Engineer: What surface does this nanobody cover on its target, a ThiamineS protein from Verrucomicrobiota?

The target sequence is MQVKLLAFAQARDQLGWPERMVDCEPGETPRAILARVLPGARLETWRVAVDEEYHSWDGPIGNAREIALIPPVSGG

The starting binder is EVKLVESGGGLVQPGGSLRLSCAASGFTFSNYYMGWYRQTPGKQRDLVADITSGGKPYYGDSVKGRFTISRDNTKNTVYLQMNSLKPEDTAVYYCARIDIDYYLFKKYWGQGTQVTVSS

Backbone model:
């Protein structure tokens, strides 16, 4: 299924884009998805939101429409 | 109460330009990320551009180089200058306030303004 992957702050810099459609399975976790989109990313300080609800990195996404990658946020 | 009111939409020829405005009220405007999204029938709202509280812009790939987002914190207004418009830019354009903090990620929407680029 196609899921919108949003990036904010330094996630945008590492990915090179603010949003893209990514092909995902409902049983996949945000950690697994990010491992193939941005290998080697250090996630210890990042949050992930699924359909505007903060989510476990290791919980299945289900029928998600949107996944947002939210590293520590600073203005600017 | 958070209120976002878009204006500036309309009908324009391919290659033309439009300037969208979003008047914001009911919150401390300068503290928030603001953005423009667009939506065609049957699809999700897609990011066009957003701008941080500090004024740093980001653009979707399909509009980079053609669109410019800006904000005027003294007027509580965010703008989208759209140049070199194409038929595929036809959509309803929504202003958004983007809340990102430790406890919340959420987008708040205006009512939208229609942009039509006829081919």
């Amino acid at each position: 299924m196609q899921v919108k992957l949003l990036a904010f702050a330094q996630a945008r810099d590492q990915l090179g884009w603010p949003e893209r459609m990514v092909d995902c399975e409902p049983g996949e976790t945000p950690r697994a998805i990010l491992a193939r989109v941005l290998p080697g990313a250090r996630l210890e300080t990042w949050r992930v939101a699924v359909d505007e609800e903060y989510h476990s990195w290791d919980g299945p996404i289900g029928n998600a429409r949107e996944i947002a990658l939210i590293p520590p946020v600073s203005g600017g | 109460e958070v209120k976002l009111v878009e204006s500036g939409g309309g009908l324009v020829q391919p290659g033309g330009s439009l300037r969208l405005s979003c008047a914001a009220s009911g919150f401390t405007f300068s503290n928030y990320y603001m953005g423009w999204y667009r939506q065609t029938p049957g699809k999700q709202r897609d990011l066009v551009a957003d701008i941080t509280s500090g004024g740093k812009p980001y653009y979707g790939d399909s509009v980079k180089g053609r669109f410019t987002i800006s904000r005027d914190n003294t007027k509580n207004t965010v703008y989208l200058q759209m140049n070199s418009l194409k038929p595929e830019d036809t959509a309803v354009y929504y202003c958004a306030r983007i809340d990102i903090d430790y406890y919340l990620f959420k987008k708040y929407w205006g009512q939208g303004t229609q942009v039509t680029v006829s081919s």

Analyst: It covers a hydrophobic strand surface formed by target L6, F8, A49, A68 and I70, along with charged residues such as K4, R12, E52 and E66. The binder meets these through CDR3, CDR2 and its framework. Numbering is sequential along each chain, not an antibody scheme. All structures and binding effects here are computed, and none has been tested experimentally.

Engineer: In CDR3, D101 makes a backbone hydrogen bond to target Y54. K107 makes one to target E52 and forms salt bridges with E52 and E66. Following D101N and K107R, how does binding compare with the start?

Analyst: It is predicted to be better, so this variant becomes the parent sequence, on which edits build. Both positions keep their contacts, while binder I98 leaves target F8. Arginine may span the two glutamates more easily, but this step cannot separate the edits.

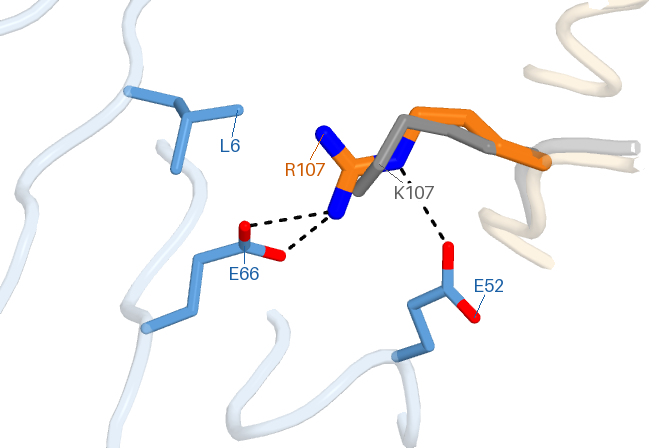
K107R is shown with target L6, E52 and E66, the old side chain in gray, the new in orange and the target residues in blue. Here and below, any dashes link polar atoms that lie close in one sampled model; the description keeps to bonds found in a majority of the models.

Engineer: Binder Y102 rests against target R47 and makes a backbone hydrogen bond to it. Does the Y102N variant bind more tightly than the parent sequence?

Analyst: No, about as tightly in the prediction, so it is not kept. The hydrogen bond survives, though packing on R47 goes, as does binder F105's contact with target Y54. The ring at 102 seems dispensable.

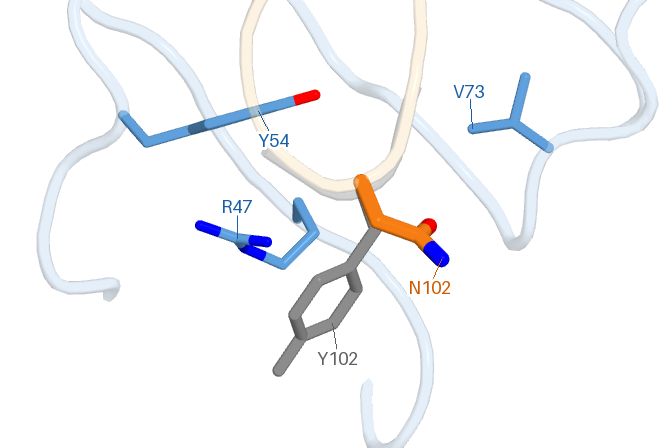
Y102N is shown with target R47, Y54 and V73.

Engineer: Binder R107 pairs with target E52 and E66. True or false: R107N would boost affinity.

Analyst: False; predicted affinity falls sharply, and R107 stays. The variant cannot be placed reliably on the target. Asparagine is short and neutral, so it probably cannot replace those salt bridges.

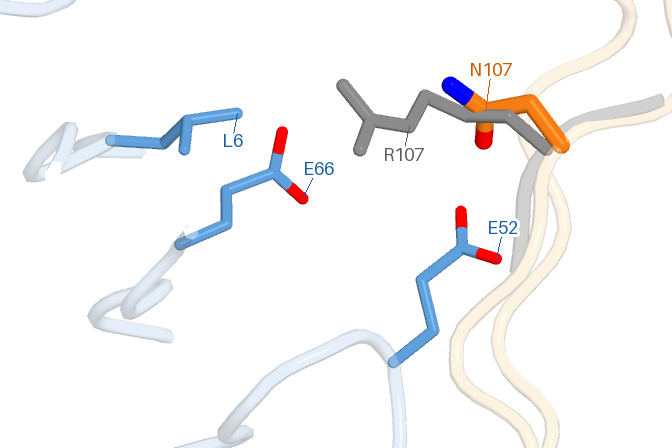
R107N is laid onto the earlier design's pose, with target L6, E52 and E66.

Engineer: K56, in CDR2, has no consistent contact with the target. Tell me whether K56N improves affinity.

Analyst: Yes, computed affinity improves, and K56N joins the parent sequence. Asparagine makes no lasting contact either, so the contacts do not explain the gain.

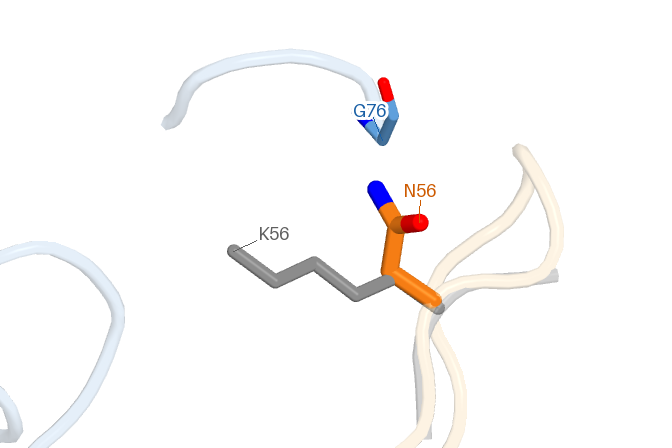
K56N is shown with target G76.

Engineer: Y58, also in CDR2, lies against target R12 and P18. Would Y58I strengthen the grip?

Analyst: No, modelled binding stays roughly where it was, and the parent sequence stands. Isoleucine touches the same two residues, suggesting that a nonpolar side chain suffices without the ring or hydroxyl.

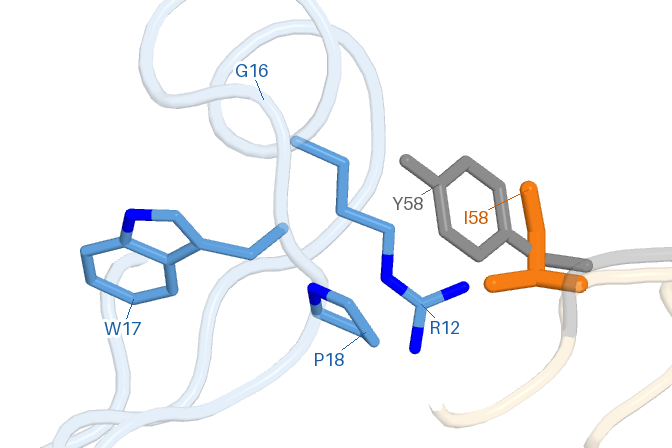
Y58I is shown with target R12, G16, W17 and P18.

Engineer: In CDR3, I100 nestles against target F8, I70 and V73, while L104 only grazes target Y54. Is a variant with I100L and L104P a downgrade?

Analyst: Yes, a large predicted downgrade, with no dependable bound arrangement, and neither edit is kept. Leucine could fit the hydrophobic patch differently, or proline could distort the loop; this step alone cannot assign the blame.

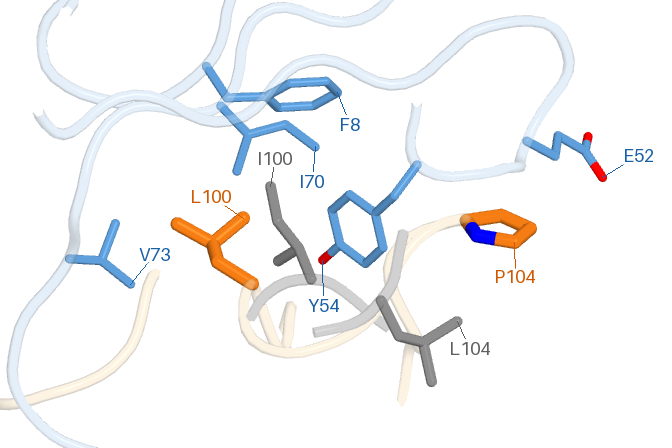
I100L and L104P are shown with target F8, E52, Y54, I70 and V73.

Engineer: The binder's T52, in CDR2, makes no regular target contact. Following T52S, how does binding compare with the parent sequence?

Analyst: It is predicted to be far worse, so threonine stays. Serine makes no regular contact either, but binder L47 loses its packing against target E19, and binder I100 leaves target V73. Threonine's methyl group may support the binder's shape, which would make the effect indirect.

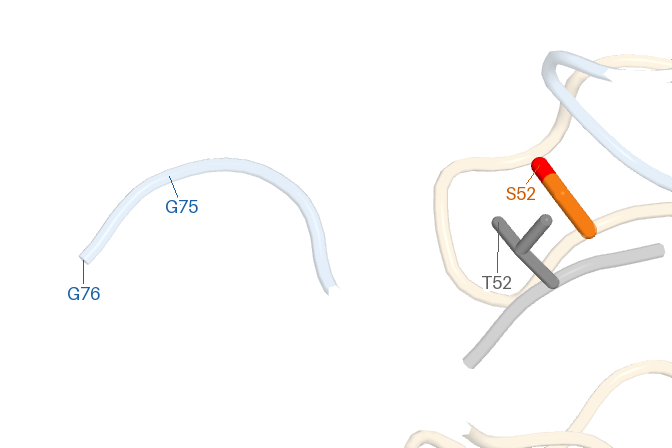
T52S is shown with target G75 and G76.

Engineer: Binder N56 has no settled target partner, and K106 in CDR3 forms a salt bridge with target E52. Does a variant with N56T and K106R bind more tightly?

Analyst: No, it is expected to bind about as tightly, and neither edit carries forward. T56 also lacks a partner, and R106 only brushes E52. That salt bridge may be worth little, unless the two edits offset each other.

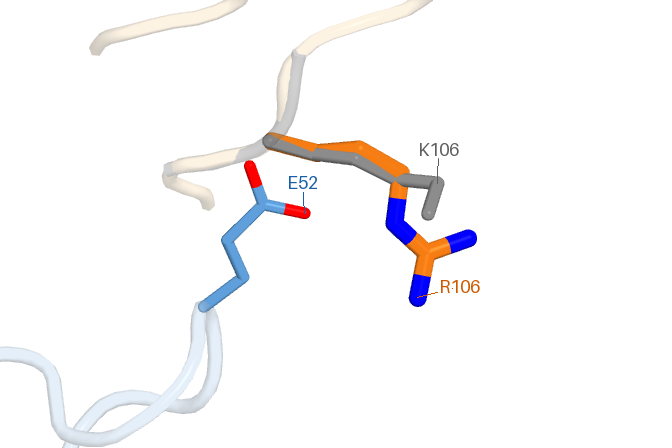
K106R is shown with target E52.

Engineer: Back to binder R107 and its salt bridges with target E52 and E66. True or false: R107A would raise affinity.

Analyst: False; computed affinity drops steeply, no trustworthy complex emerges, and the edit is set aside. Alanine and asparagine both remove the positive charge and shorten the reach, so this acidic pair appears to need a long, basic partner.

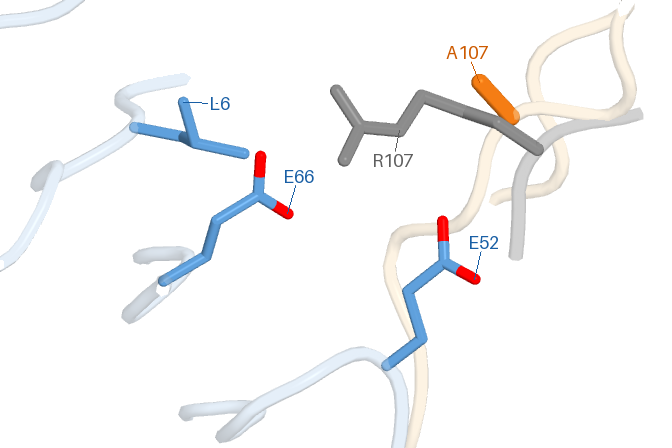
R107A is laid onto the earlier design's pose, with target L6, E52 and E66.

Engineer: Binder L104 makes only glancing contact with target Y54. Tell me whether L104P alone improves affinity.

Analyst: No, predicted affinity drops greatly, the binding geometry is uncertain, and the edit is dropped. Proline restricts the backbone and lacks an amide hydrogen, either of which could upset CDR3. It is enough to account for the earlier paired loss, leaving the effect of I100L unknown.

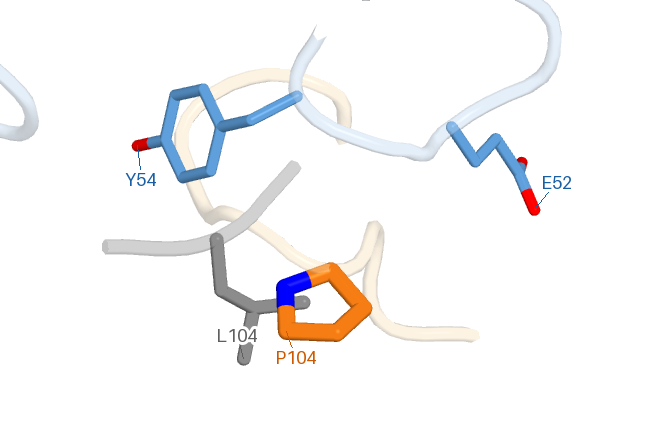
L104P is shown with target E52 and Y54.

Engineer: Binder N101 has a backbone hydrogen bond to target Y54. Would N101F strengthen the grip?

Analyst: No, it weakens the modelled grip, so N101 remains. The bond persists and the ring meets target G75 and G76. Binder Y32 also gains contact with G76, and binder I100 a backbone hydrogen bond with G75, but binder K106 loses its salt bridge to target E52. Holding a probably flexible glycine tail may cost more than the added contacts return.

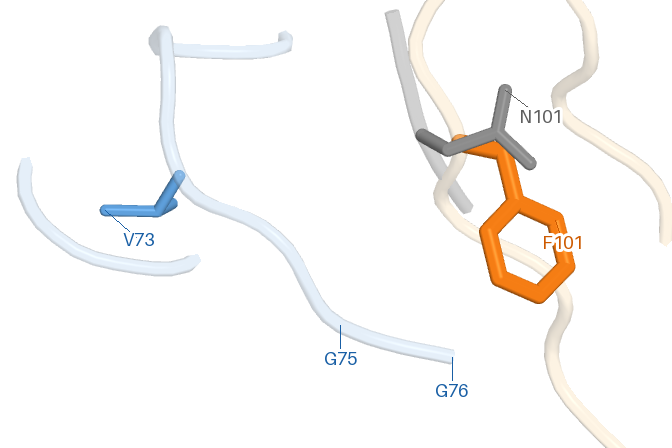
N101F is shown with target V73, G75 and G76.

Engineer: Binder L104 still just skims target Y54. Should L104V be considered a downgrade?

Analyst: No, it is a predicted upgrade and enters the parent sequence. V104 makes a backbone hydrogen bond to Y54. The smaller, beta-branched side chain may favor a loop shape that brings the backbone into position.

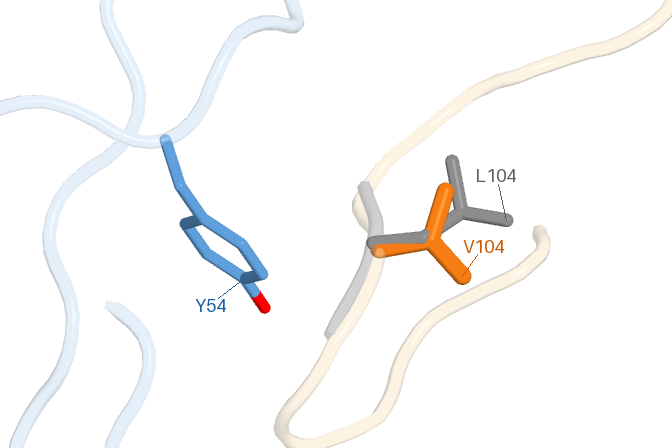
L104V is shown with target Y54.

Engineer: F105, in CDR3, sits among target L6, F8, A49, E52, Y54, A68 and I70. Following F105Y, how does binding compare?

Analyst: It is computed to be worse than the parent sequence, which keeps F105. Tyrosine loses L6 while retaining the other contacts. Its hydroxyl is probably awkward to bury in this largely nonpolar pocket.

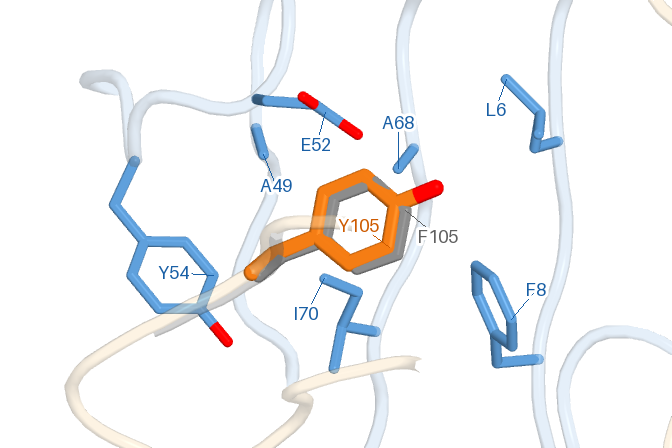
F105Y is shown with target L6, F8, A49, E52, Y54, A68 and I70.

Engineer: Binder T52 has no stable hold on the target. Does the T52F variant bind more tightly?

Analyst: No, far less tightly by prediction, and it is discarded. Phenylalanine gains no stable contact, and binder F105 loses its packing against target Y54. With both smaller and larger replacements faring badly, threonine may have a structural role, though direct contacts do not establish one.

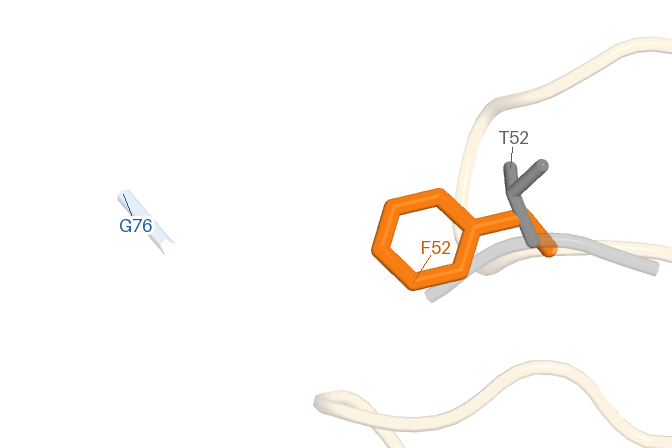
T52F is shown with target G76.

Engineer: Binder V104 has its backbone hydrogen bond to target Y54. True or false: V104Y would boost affinity.

Analyst: False; expected affinity goes down, and valine stays. Tyrosine loses the bond and hardly reaches Y54. This fits the idea that a compact, branched residue positions the backbone better than leucine, tyrosine or proline does.

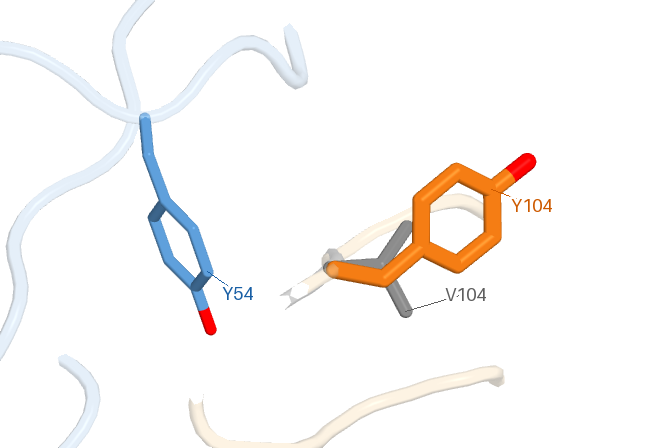
V104Y is shown with target Y54.

Engineer: Y33, in CDR1, touches target V73 only lightly. Tell me whether Y33W improves affinity.

Analyst: Yes, predicted affinity improves, and the parent sequence takes on W33. Tryptophan packs against V73, probably because its larger ring system reaches a nonpolar surface at the limit of tyrosine's range.

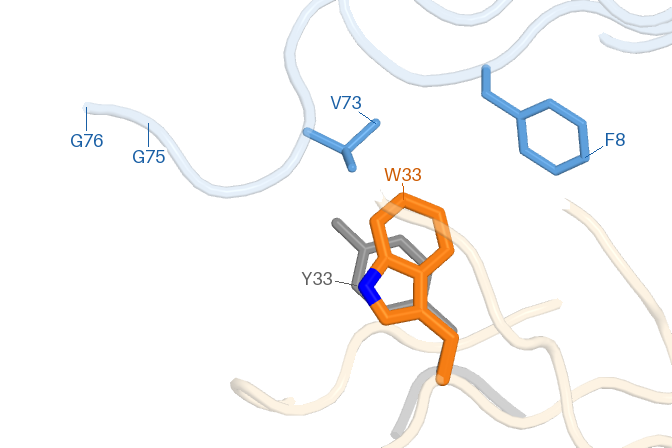
Y33W is shown with target F8, V73, G75 and G76.

Engineer: Binder Y58 still leans on target R12 and P18. Would Y58V strengthen binding?

Analyst: No, computed binding is about level, so Y58 stays. Valine keeps both contacts, and binder W33 gains one with target F8. As with isoleucine, a smaller hydrophobic side chain seems adequate here.

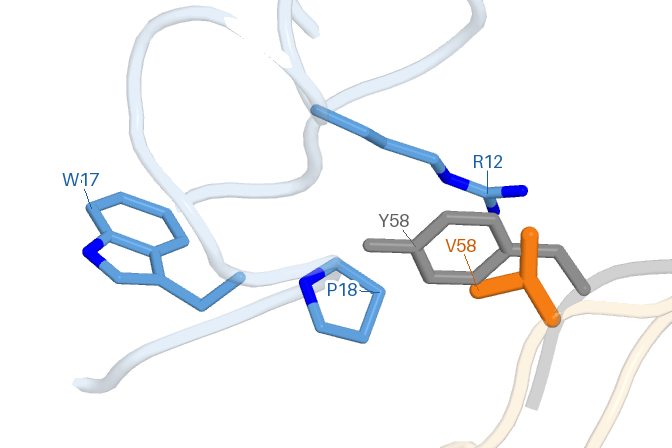
Y58V is shown with target R12, W17 and P18.

Engineer: Binder Y102 meets target R47 through packing and a backbone hydrogen bond. Is Y102F a downgrade?

Analyst: No, it is essentially a lateral move in the prediction, and it is not adopted. Phenylalanine preserves both interactions. Together with Y102N, this suggests that the side chain matters little while the backbone bond holds.

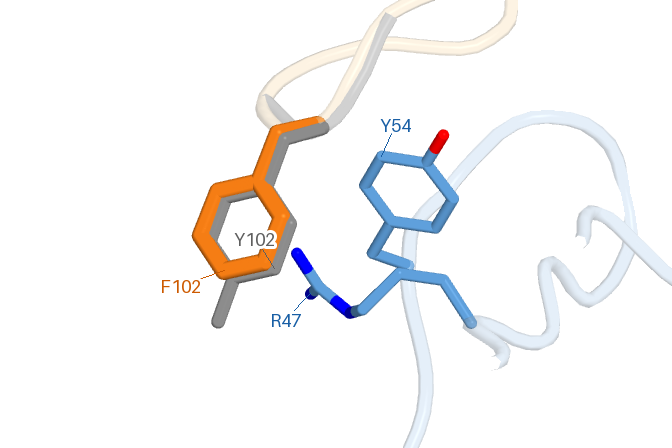
Y102F is shown with target R47 and Y54.

Engineer: Binder F105 occupies the pocket lined by target L6, F8, A49, E52, Y54, A68 and I70. Following F105I, how does binding compare with the parent sequence?

Analyst: It is predicted to be far worse, with no convincing placement on the target, so F105 stays. Hydrophobicity alone seems insufficient: isoleucine probably cannot fill the space that the broad, flat ring does.

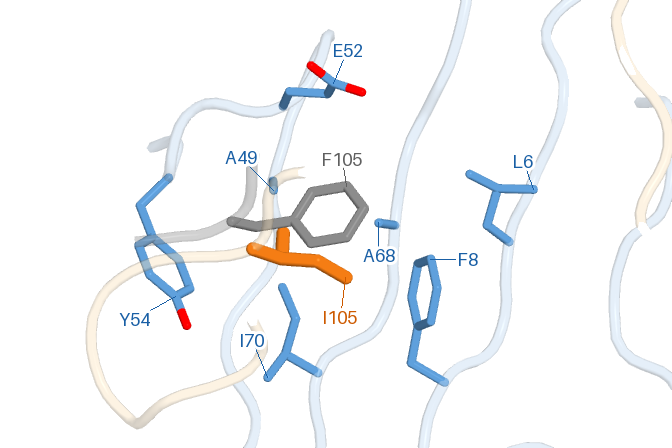
F105I is shown with target L6, F8, A49, E52, Y54, A68 and I70.

Engineer: Which variant ranks highest overall?

Analyst: The one carrying Y33W, K56N, D101N, L104V and K107R. It is predicted to bind far better than the start, and its interface is modelled with confidence.

Its sequence is EVKLVESGGGLVQPGGSLRLSCAASGFTFSNYWMGWYRQTPGKQRDLVADITSGGNPYYGDSVKGRFTISRDNTKNTVYLQMNSLKPEDTAVYYCARIDINYYVFKRYWGQGTQVTVSS

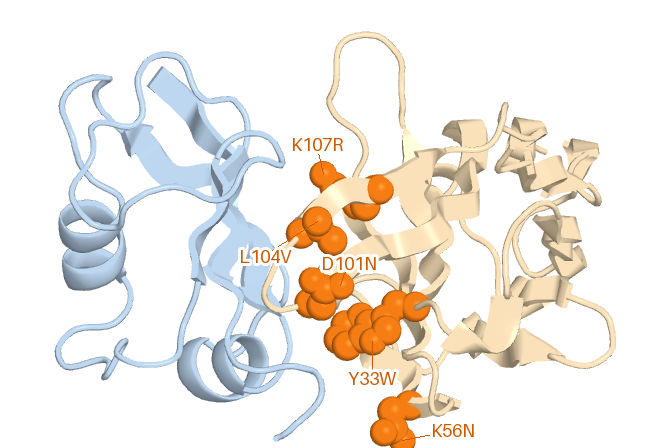
The whole final complex is shown with the target in pale blue, the binder in pale orange and the side chains that differ from the start as orange spheres.

Engineer: What does this target want from a binder?

Analyst: The predictions favor two anchors in CDR3: phenylalanine at 105 for the hydrophobic pocket, and a long, positive side chain at 107, here arginine, for target E52 and E66. Binder I100 covers target F8, I70 and V73, and tryptophan at 33 adds packing on V73. Compact valine at 104 and asparagine at 101 suit the backbone hydrogen bonds to target Y54. Threonine at binder position 52 and a neutral polar residue at 56 are also favored, for reasons the contacts leave open.

Binder R45, D46, L47 and D50 engage the region around target K4, R12, P18 and E19, but no edit tests their importance. There is room to vary binder position 58 among tyrosine, isoleucine and valine, and 102 among tyrosine, phenylalanine and asparagine. The predictions argue against short neutral residues at 107, a hydroxyl or loss of the ring at 105, proline or tyrosine at 104, phenylalanine at 101, and either serine or phenylalanine at 52.